User: The target is a bacterial DUF433 domain-containing protein.

Target sequence: MTDREGKRRIVSDPEIRFGKPSVRGTRIAVEDILRMASQGQSIADVLAQYPNLSKEDVLAAHEFAADHIRDAFSSRPEAAE

Starting nanobody sequence: ELQLVESGGGLVQAGGSLTVSCAASGDISSFYSLGWSRQAPGKERELVAEITWDGRTSYADTVKGRFTISRDNAKNTLYLQMNSLKPEDTAMYYCAAAPAPTSDDPDHWGQGTQVTVSG

In silico complex, binder last:
């Protein structure tokens, strides 16, 4: 989840997107990338739309989501739906 | 150049409701996100509400359940419906539009509309 300089690709800044996990240097949240994928967009489609993203950024967003999906189910009971 | 003009602010009693509007001079339907921020005297500006290109909304915890952001793309207008207003909601409310999700493309901001909640 880090670039070649060792910096995290997914960051949280309270001034950007309400502090949602986002790709460093952009306003693109992890949840946005997942939403694009759920609408059928390929990685190539996403990179064409947002040329400041790298393939590694998109993969880091997916990895971040995968790493945290267990916590989301544990902390949000189904009755809250 | 894109211009954003807020309107609908005013004086309202605590517990009351108010809708503020933001009219854009050009097409904002393709913008990455649209939003409202507010700044009270002597305080830092804070994000209040946001709507992204795909229609998803986000809110500051302080306004959840009371405020609703919406947009009308045909009229190039963004709205903020504010219910159950509190004196703490008193602030200058600014409309902002982010055309792209990169740091190189600056947001467009309006001049603001004052909302004052007496209590």
């Amino acid at each position: 989840m880090t670039d070649r300089e060792g910096k995290r690709r997914i960051v949280s800044d309270p001034e950007i997107r309400f502090g949602k996990p986002s790709v460093r240097g952009t306003r693109i949240a992890v949840e946005d990338i997942l939403r694009m994928a759920s609408q059928g967009q390929s990685i190539a489609d996403v990179l064409a739309q947002y040329p400041n993203l790298s393939k590694e950024d998109v993969l880091a967003a997916h990895e971040f989501a995968a790493d945290h999906i267990r916590d989301a189910f544990s902390s949000r009971p189904e009755a809250a739906e | 150049e894109l211009q954003l003009v807020e309107s609908g602010g005013g004086l309202v009693q605590a517990g009351g409701s108010l809708t503020v509007s933001c009219a854009a001079s050009g097409d904002i339907s393709s913008f990455y996100s649209l939003g409202w921020s507010r700044q009270a005297p002597g305080k830092e500006r804070e994000l209040v509400a946001e709507i992204t290109w795909d229609g998803r909304t986000s809110y500051a915890d302080t306004v959840k359940g009371r405020f609703t952001i919406s947009r009308d793309n045909a009229k190039n207008t963004l709205y903020l419906q504010m219910n159950s207003l509190k004196p703490e909601d008193t602030a200058m409310y600014y409309c902002a539009a982010a055309p792209a999700p990169t740091s190189d493309d600056p947001d467009h901001w309006g001049q603001g509309t004052q909302v004052t909640v007496s209590g």

Model: All structures and binding outcomes here are computed predictions, not measurements.

User: With each chain numbered sequentially, what does R56D/S58F do to the nanobody?

Model: It is predicted to diminish binding, so the starting design remains the template, the best design so far. In CDR2, R56 forms salt bridges with target E31 and D32, which aspartate would probably repel. S58 rests against target F18 and hydrogen-bonds to target K20, and phenylalanine lacks its small polar group. Either edit could be responsible.

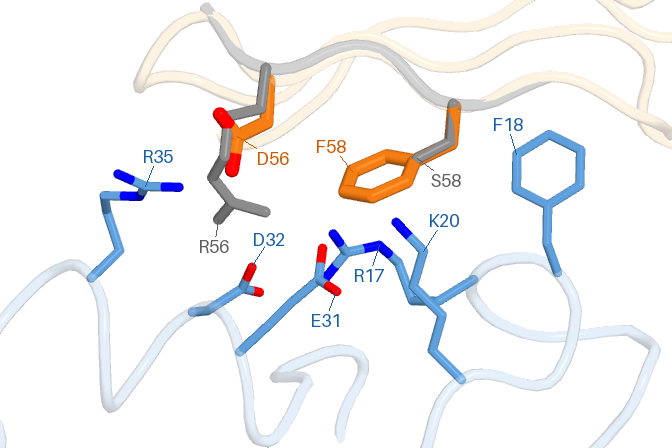
R56D/S58F is overlaid on the template's pose, with old side chains gray, new ones orange, and target residues including F18, K20, E31 and D32 blue. Here and below, any dashes link polar atoms that lie close in one sampled model; the text goes by what most predictions agree on, which may be fewer bonds.

User: What about Y32V/D107G?

Model: It scores about level with the template, which stays. Binder Y32 in CDR1 touches target I28, D32 and Y50, hydrogen-bonding to that aspartate, while D107 in CDR3 pairs with target R27. The variant's placement is uncertain, and these contacts don't explain why both edits are tolerated.

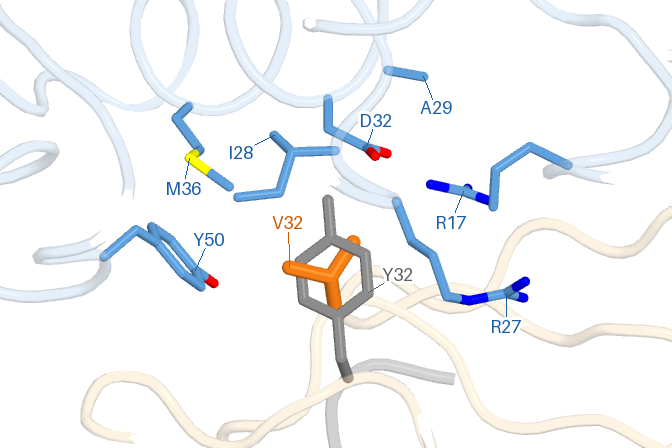
Y32V is shown with target I28, D32 and Y50.

User: How does T102D fare?

Model: It is less likely to bind, by the model. T102 in CDR3 lies against target N52. Aspartate adds a charge that may be costly to shield from water in this template, though no reliable pose confirms that.

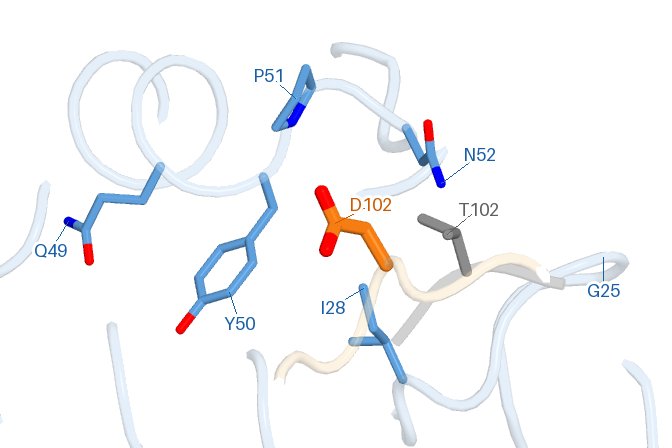
T102D is shown with target Y50, P51 and N52.

User: And S58I/T102M?

Model: The pair is expected to reduce affinity. Both edits replace a small hydroxyl-bearing side chain with a larger hydrophobic one. That could cost S58's hydrogen bond to target K20 or crowd target N52.

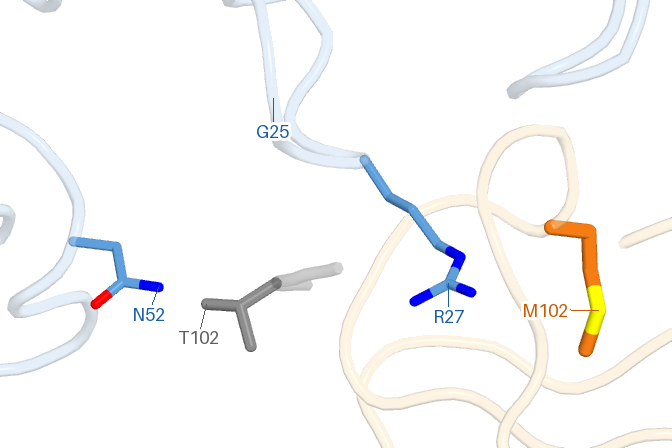
T102M is overlaid on the template's pose near target G25, R27 and N52.

User: What happens with T102R?

Model: Predicted binding is essentially unchanged, and the template stays. Arginine is much longer than the threonine beside target N52, but its flexibility may let the charge reach solvent. Its own contacts are unresolved.

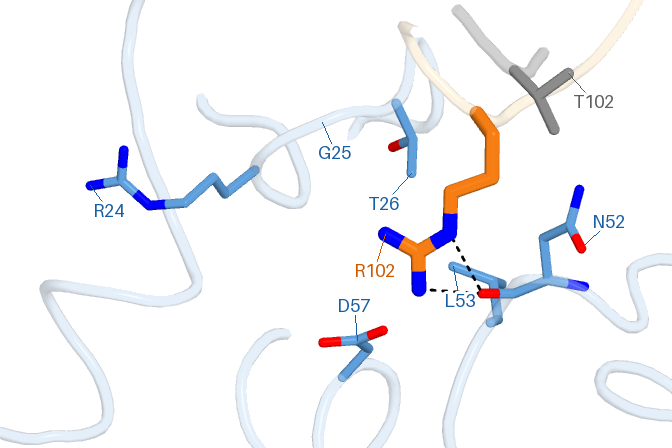
T102R appears with target N52, L53 and D57.

User: What does D54L do?

Model: It is computed to be unfavorable. D54 in CDR2 only grazes R35 and Q39 on a target helix. Leucine may suit these polar neighbors poorly, but such light contact explains little.

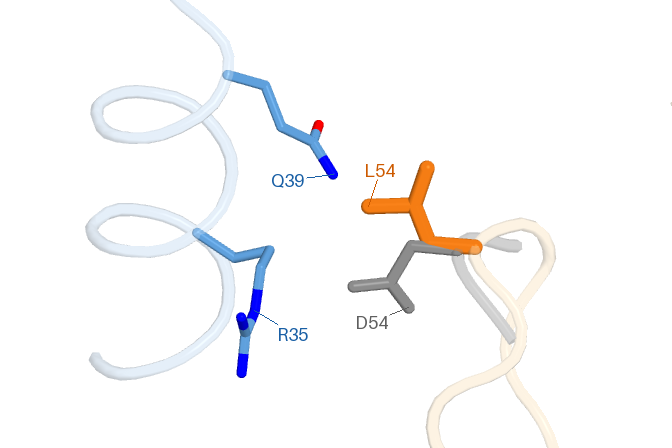
D54L is overlaid on the template's pose beside target R35 and Q39.

User: How about F31A/A100S/T102I?

Model: This variant scores below the template. Binder F31 has no lasting target contact, and A100 bonds to target R27 through backbone, which serine could in principle preserve. Isoleucine removes a hydroxyl beside target N52. Altered loop shape is another possibility, but the edits cannot be separated.

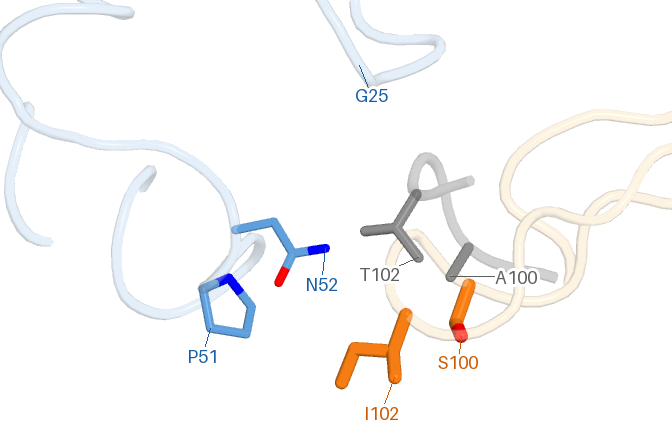
A100S/T102I is overlaid on the template's pose with target G25, P51 and N52.

User: And D54H/R56N/S103Y?

Model: It is predicted to diminish binding. Neutral asparagine cannot reproduce R56's salt bridges to target E31 and D32, a plausible cost. Binder D54 makes only marginal contact and S103 nothing steady, although rings at those positions might also interfere.

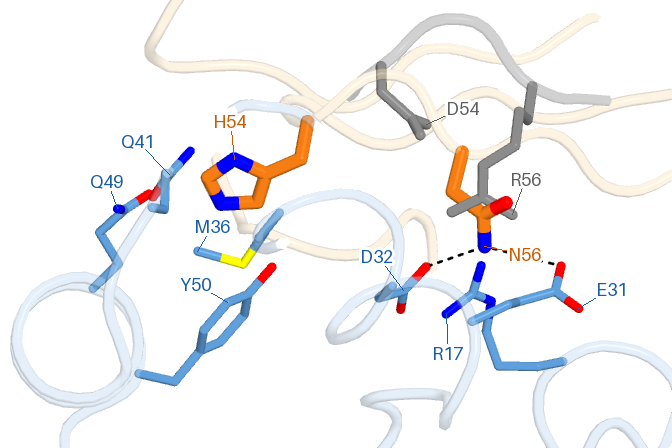
D54H/R56N is shown with target R17, E31 and D32.

User: What comes of S58R/P101Q/S103G?

Model: Binding is less likely, by the model. P101 in CDR3 nestles against target R27, I28 and Y50, and shares a backbone hydrogen bond with that arginine. Losing proline and adding glycine may loosen the loop, while S58R brings positive charge toward target K20.

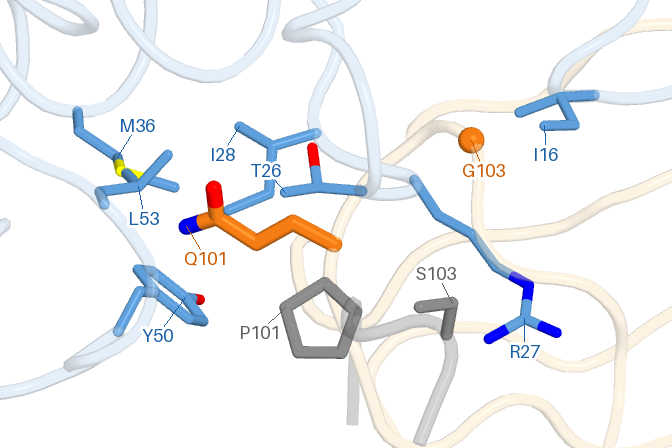
P101Q/S103G is overlaid on the template's pose with target R27, I28 and Y50.

User: How does T52W/S58Q compare?

Model: It scores below the template. Binder T52 just brushes target R17, and tryptophan may not fit there. Glutamine can hydrogen-bond, but may be too long to match serine's fit against target F18 and K20.

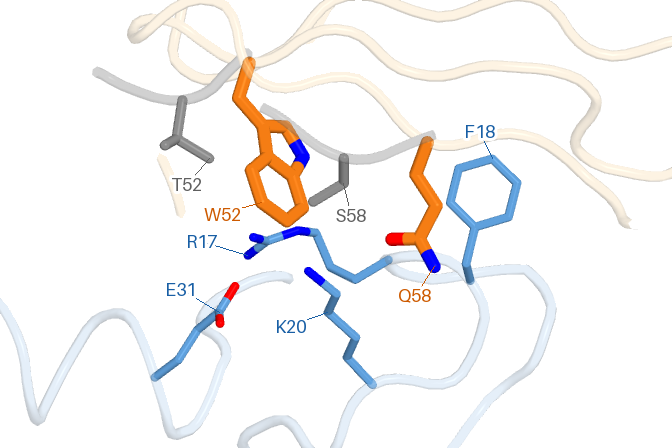
T52W/S58Q appears with target R17, F18 and K20.

User: What about T52R/R56I/P101G?

Model: These edits are expected to reduce affinity. They put a positive charge near target R17, remove the partner of target E31 and D32, and take away the proline ring lying against target I28 and Y50. Any of these could contribute.

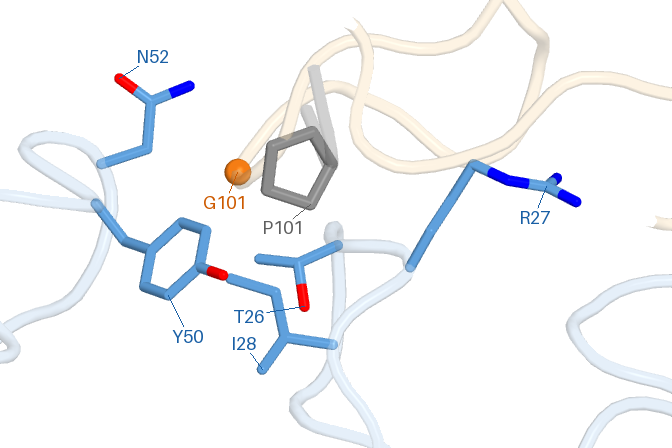
P101G is shown with target R27, I28 and Y50.

User: And Y32F/A98I/D105E?

Model: It is predicted to boost binding and becomes the template. Binder F32 keeps an aromatic ring against target D32 and Y50, loses tyrosine's hydrogen bond, and touches target R17 instead of I28. In CDR3, I98 skims target R27 as alanine does, while E105 gives up aspartate's faint contact with it. The contacts point toward Y32F, but this variant doesn't isolate it.

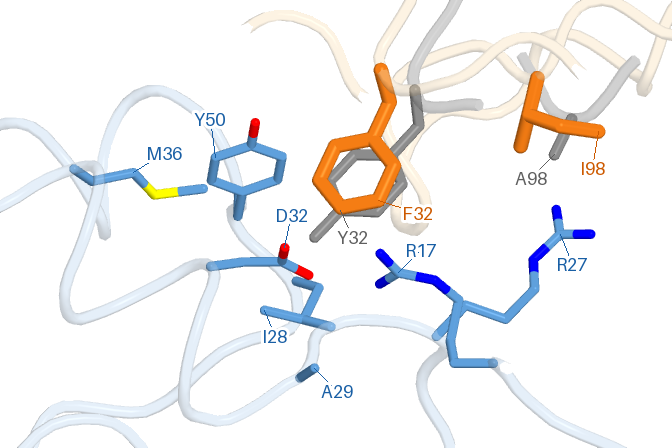
Y32F/A98I appears with target R17, R27, D32 and Y50.

User: What does F32M/D54N/S58H do?

Model: It is computed to be strongly unfavorable, with no dependable pose. Methionine removes the ring against target Y50, asparagine neutralizes a charge now resting against target R35, and histidine adds bulk by target F18 and K20. These costs may accumulate.

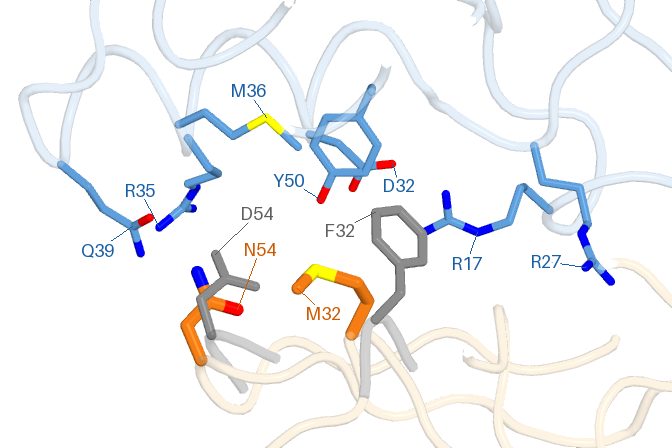
F32M/D54N is overlaid on the template's pose with target D32, R35, Q39 and Y50.

User: How does I98A fare?

Model: It is expected to enhance affinity and is carried forward, leaving Y32F/D105E as the template. Either side chain scarcely reaches target R27, so the effect appears indirect. Binder F32 gains contact with target I28, target R27 switches its salt bridge from binder D107 to E50, and binder E44 approaches the like-charged target E15. Alanine may let the loops settle better, and the earlier gain seems to come despite A98I.

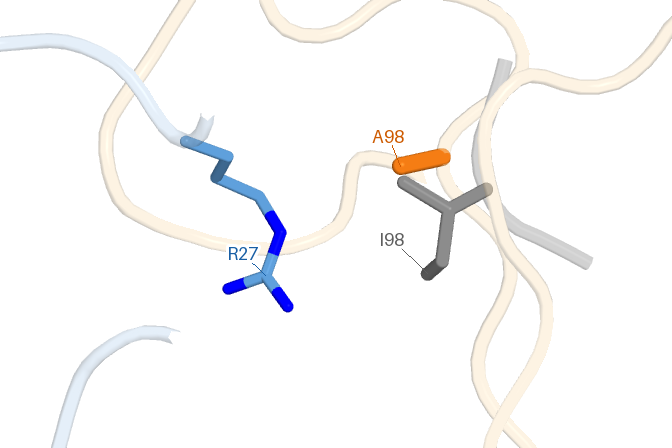
I98A is shown beside target R27.

User: What happens with W53R/P101Y?

Model: The variant is less likely to bind, by the model. W53 in CDR2 covers target D32, R35 and M36, whereas arginine there finds no stable contact. Binder Y101 keeps proline's contacts with target I28 and Y50, reaches target N52 and forms a backbone bond with target R27. The nanobody shifts, bringing its S103 to target I16 and G25, but the new contacts apparently fail to offset the lost helix packing.

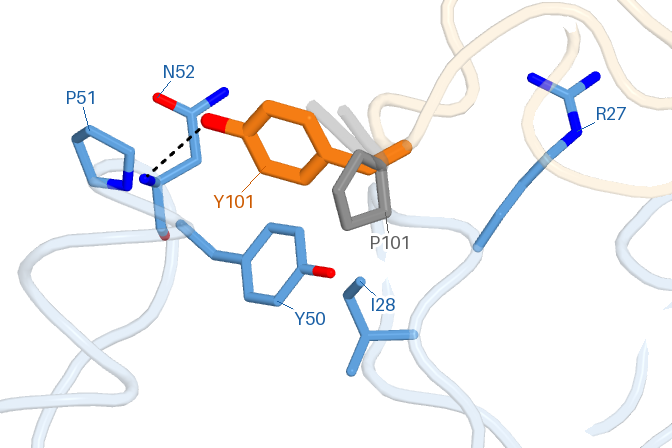
P101Y appears with target R27, I28, Y50 and N52.

User: And E50Y/R56D/P101W?

Model: It scores far below the template and cannot be placed reliably. Binder E50 forms salt bridges with target R17 and R27, and binder R56 with target E31 and D32, so charge pairing probably suffers at both sites. Tryptophan may also overfill proline's space.

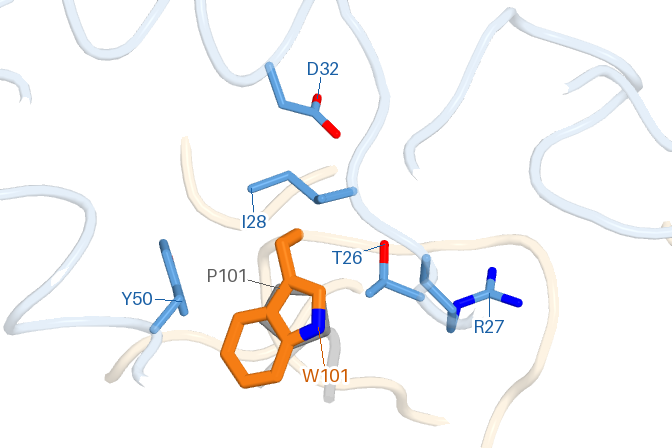
P101W is overlaid on the template's pose with target R27, I28 and Y50.

User: What about S33I/T102D?

Model: It is predicted to boost binding greatly and becomes the template. In CDR1, S33 hardly meets target R27, whereas I33 packs against target R17. Binder T102 already touches and bonds to target N52, but D102 hydrogen-bonds to both its side chain and backbone and also contacts target Y50 and L53. Elsewhere, binder D54 gains a hydrogen bond to target Q39, and target R27 pairs with binder D107 again instead of E50.

T102D alone scores below the starting design, so its value seems to depend on context, perhaps on S33I or the retained Y32F/D105E. S33I is not tested alone.

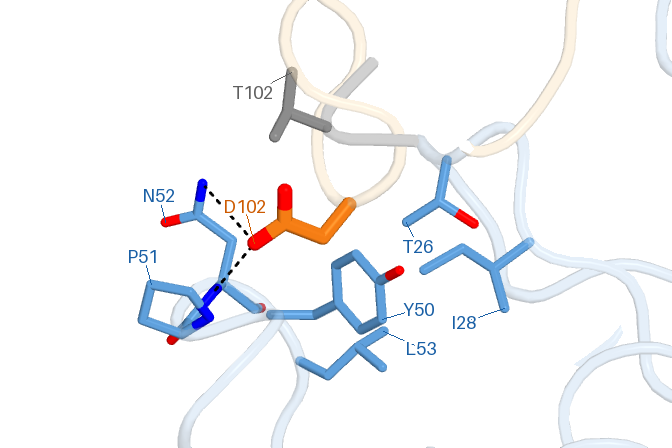
T102D is shown with target Y50, N52 and L53.

User: How does D54T compare?

Model: It is expected to reduce affinity sharply, so the template stays. D54's hydrogen bond to target Q39 gives way to a glancing contact, and binder W53 loses both its own bond to that glutamine and its packing against target R35. Aspartate probably helps hold this part of CDR2 against the helix.

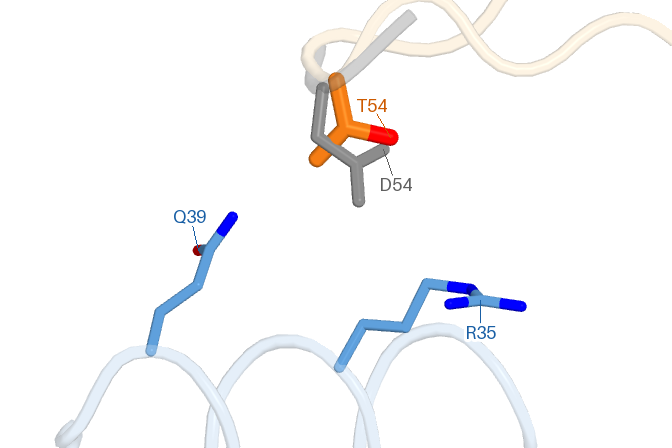
D54T appears beside target R35 and Q39.

User: Which design is best overall?

Model: The nanobody carrying Y32F/S33I/T102D/D105E scores far above the start and has a confidently predicted interface.

Its sequence: ELQLVESGGGLVQAGGSLTVSCAASGDISSFFILGWSRQAPGKERELVAEITWDGRTSYADTVKGRFTISRDNAKNTLYLQMNSLKPEDTAMYYCAAAPAPDSDEPDHWGQGTQVTVSG

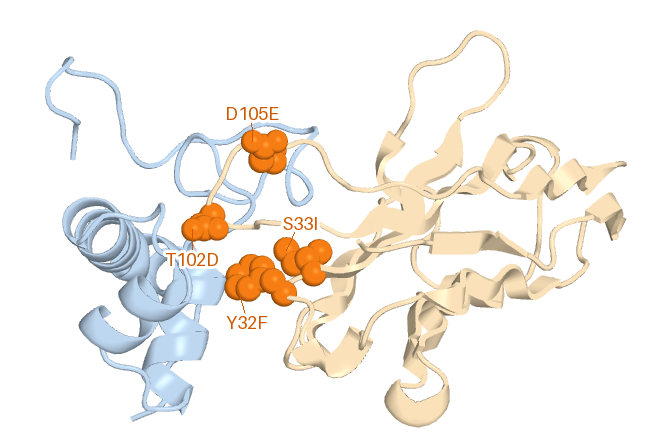
The whole complex shows the target in pale blue and the binder in pale orange, with side chains that differ from the start as orange spheres.

User: What does this target want from a binder?

Model: Along the target's helical surface, the predictions favor aromatic W53 over target D32, R35 and M36, D54 bonding to target Q39, and positive R56 pairing with target E31 and D32. On the neighboring loop, acidic binder E50 meets target R17, hydrophobic framework L47 rests on target F18, and small, polar S58 bonds to target K20.

In CDR1, they favor aromatic F32 against target I28 and Y50, with hydrophobic I33 against target R17. In CDR3, they favor a small A98, rigid P101 against target Y50, and, in this setting, D102 bonding to target N52. Backbone bonds from binder P101 and D104 to target R27 and G25, respectively, complete the interface along with binder D107's salt bridge.

The clearest things to avoid are binder D54L, D54T and isoleucine at 98. Variants that enlarge binder S58 or replace E50, W53, R56 or P101 also score below their templates, although that evidence comes entirely from combined edits.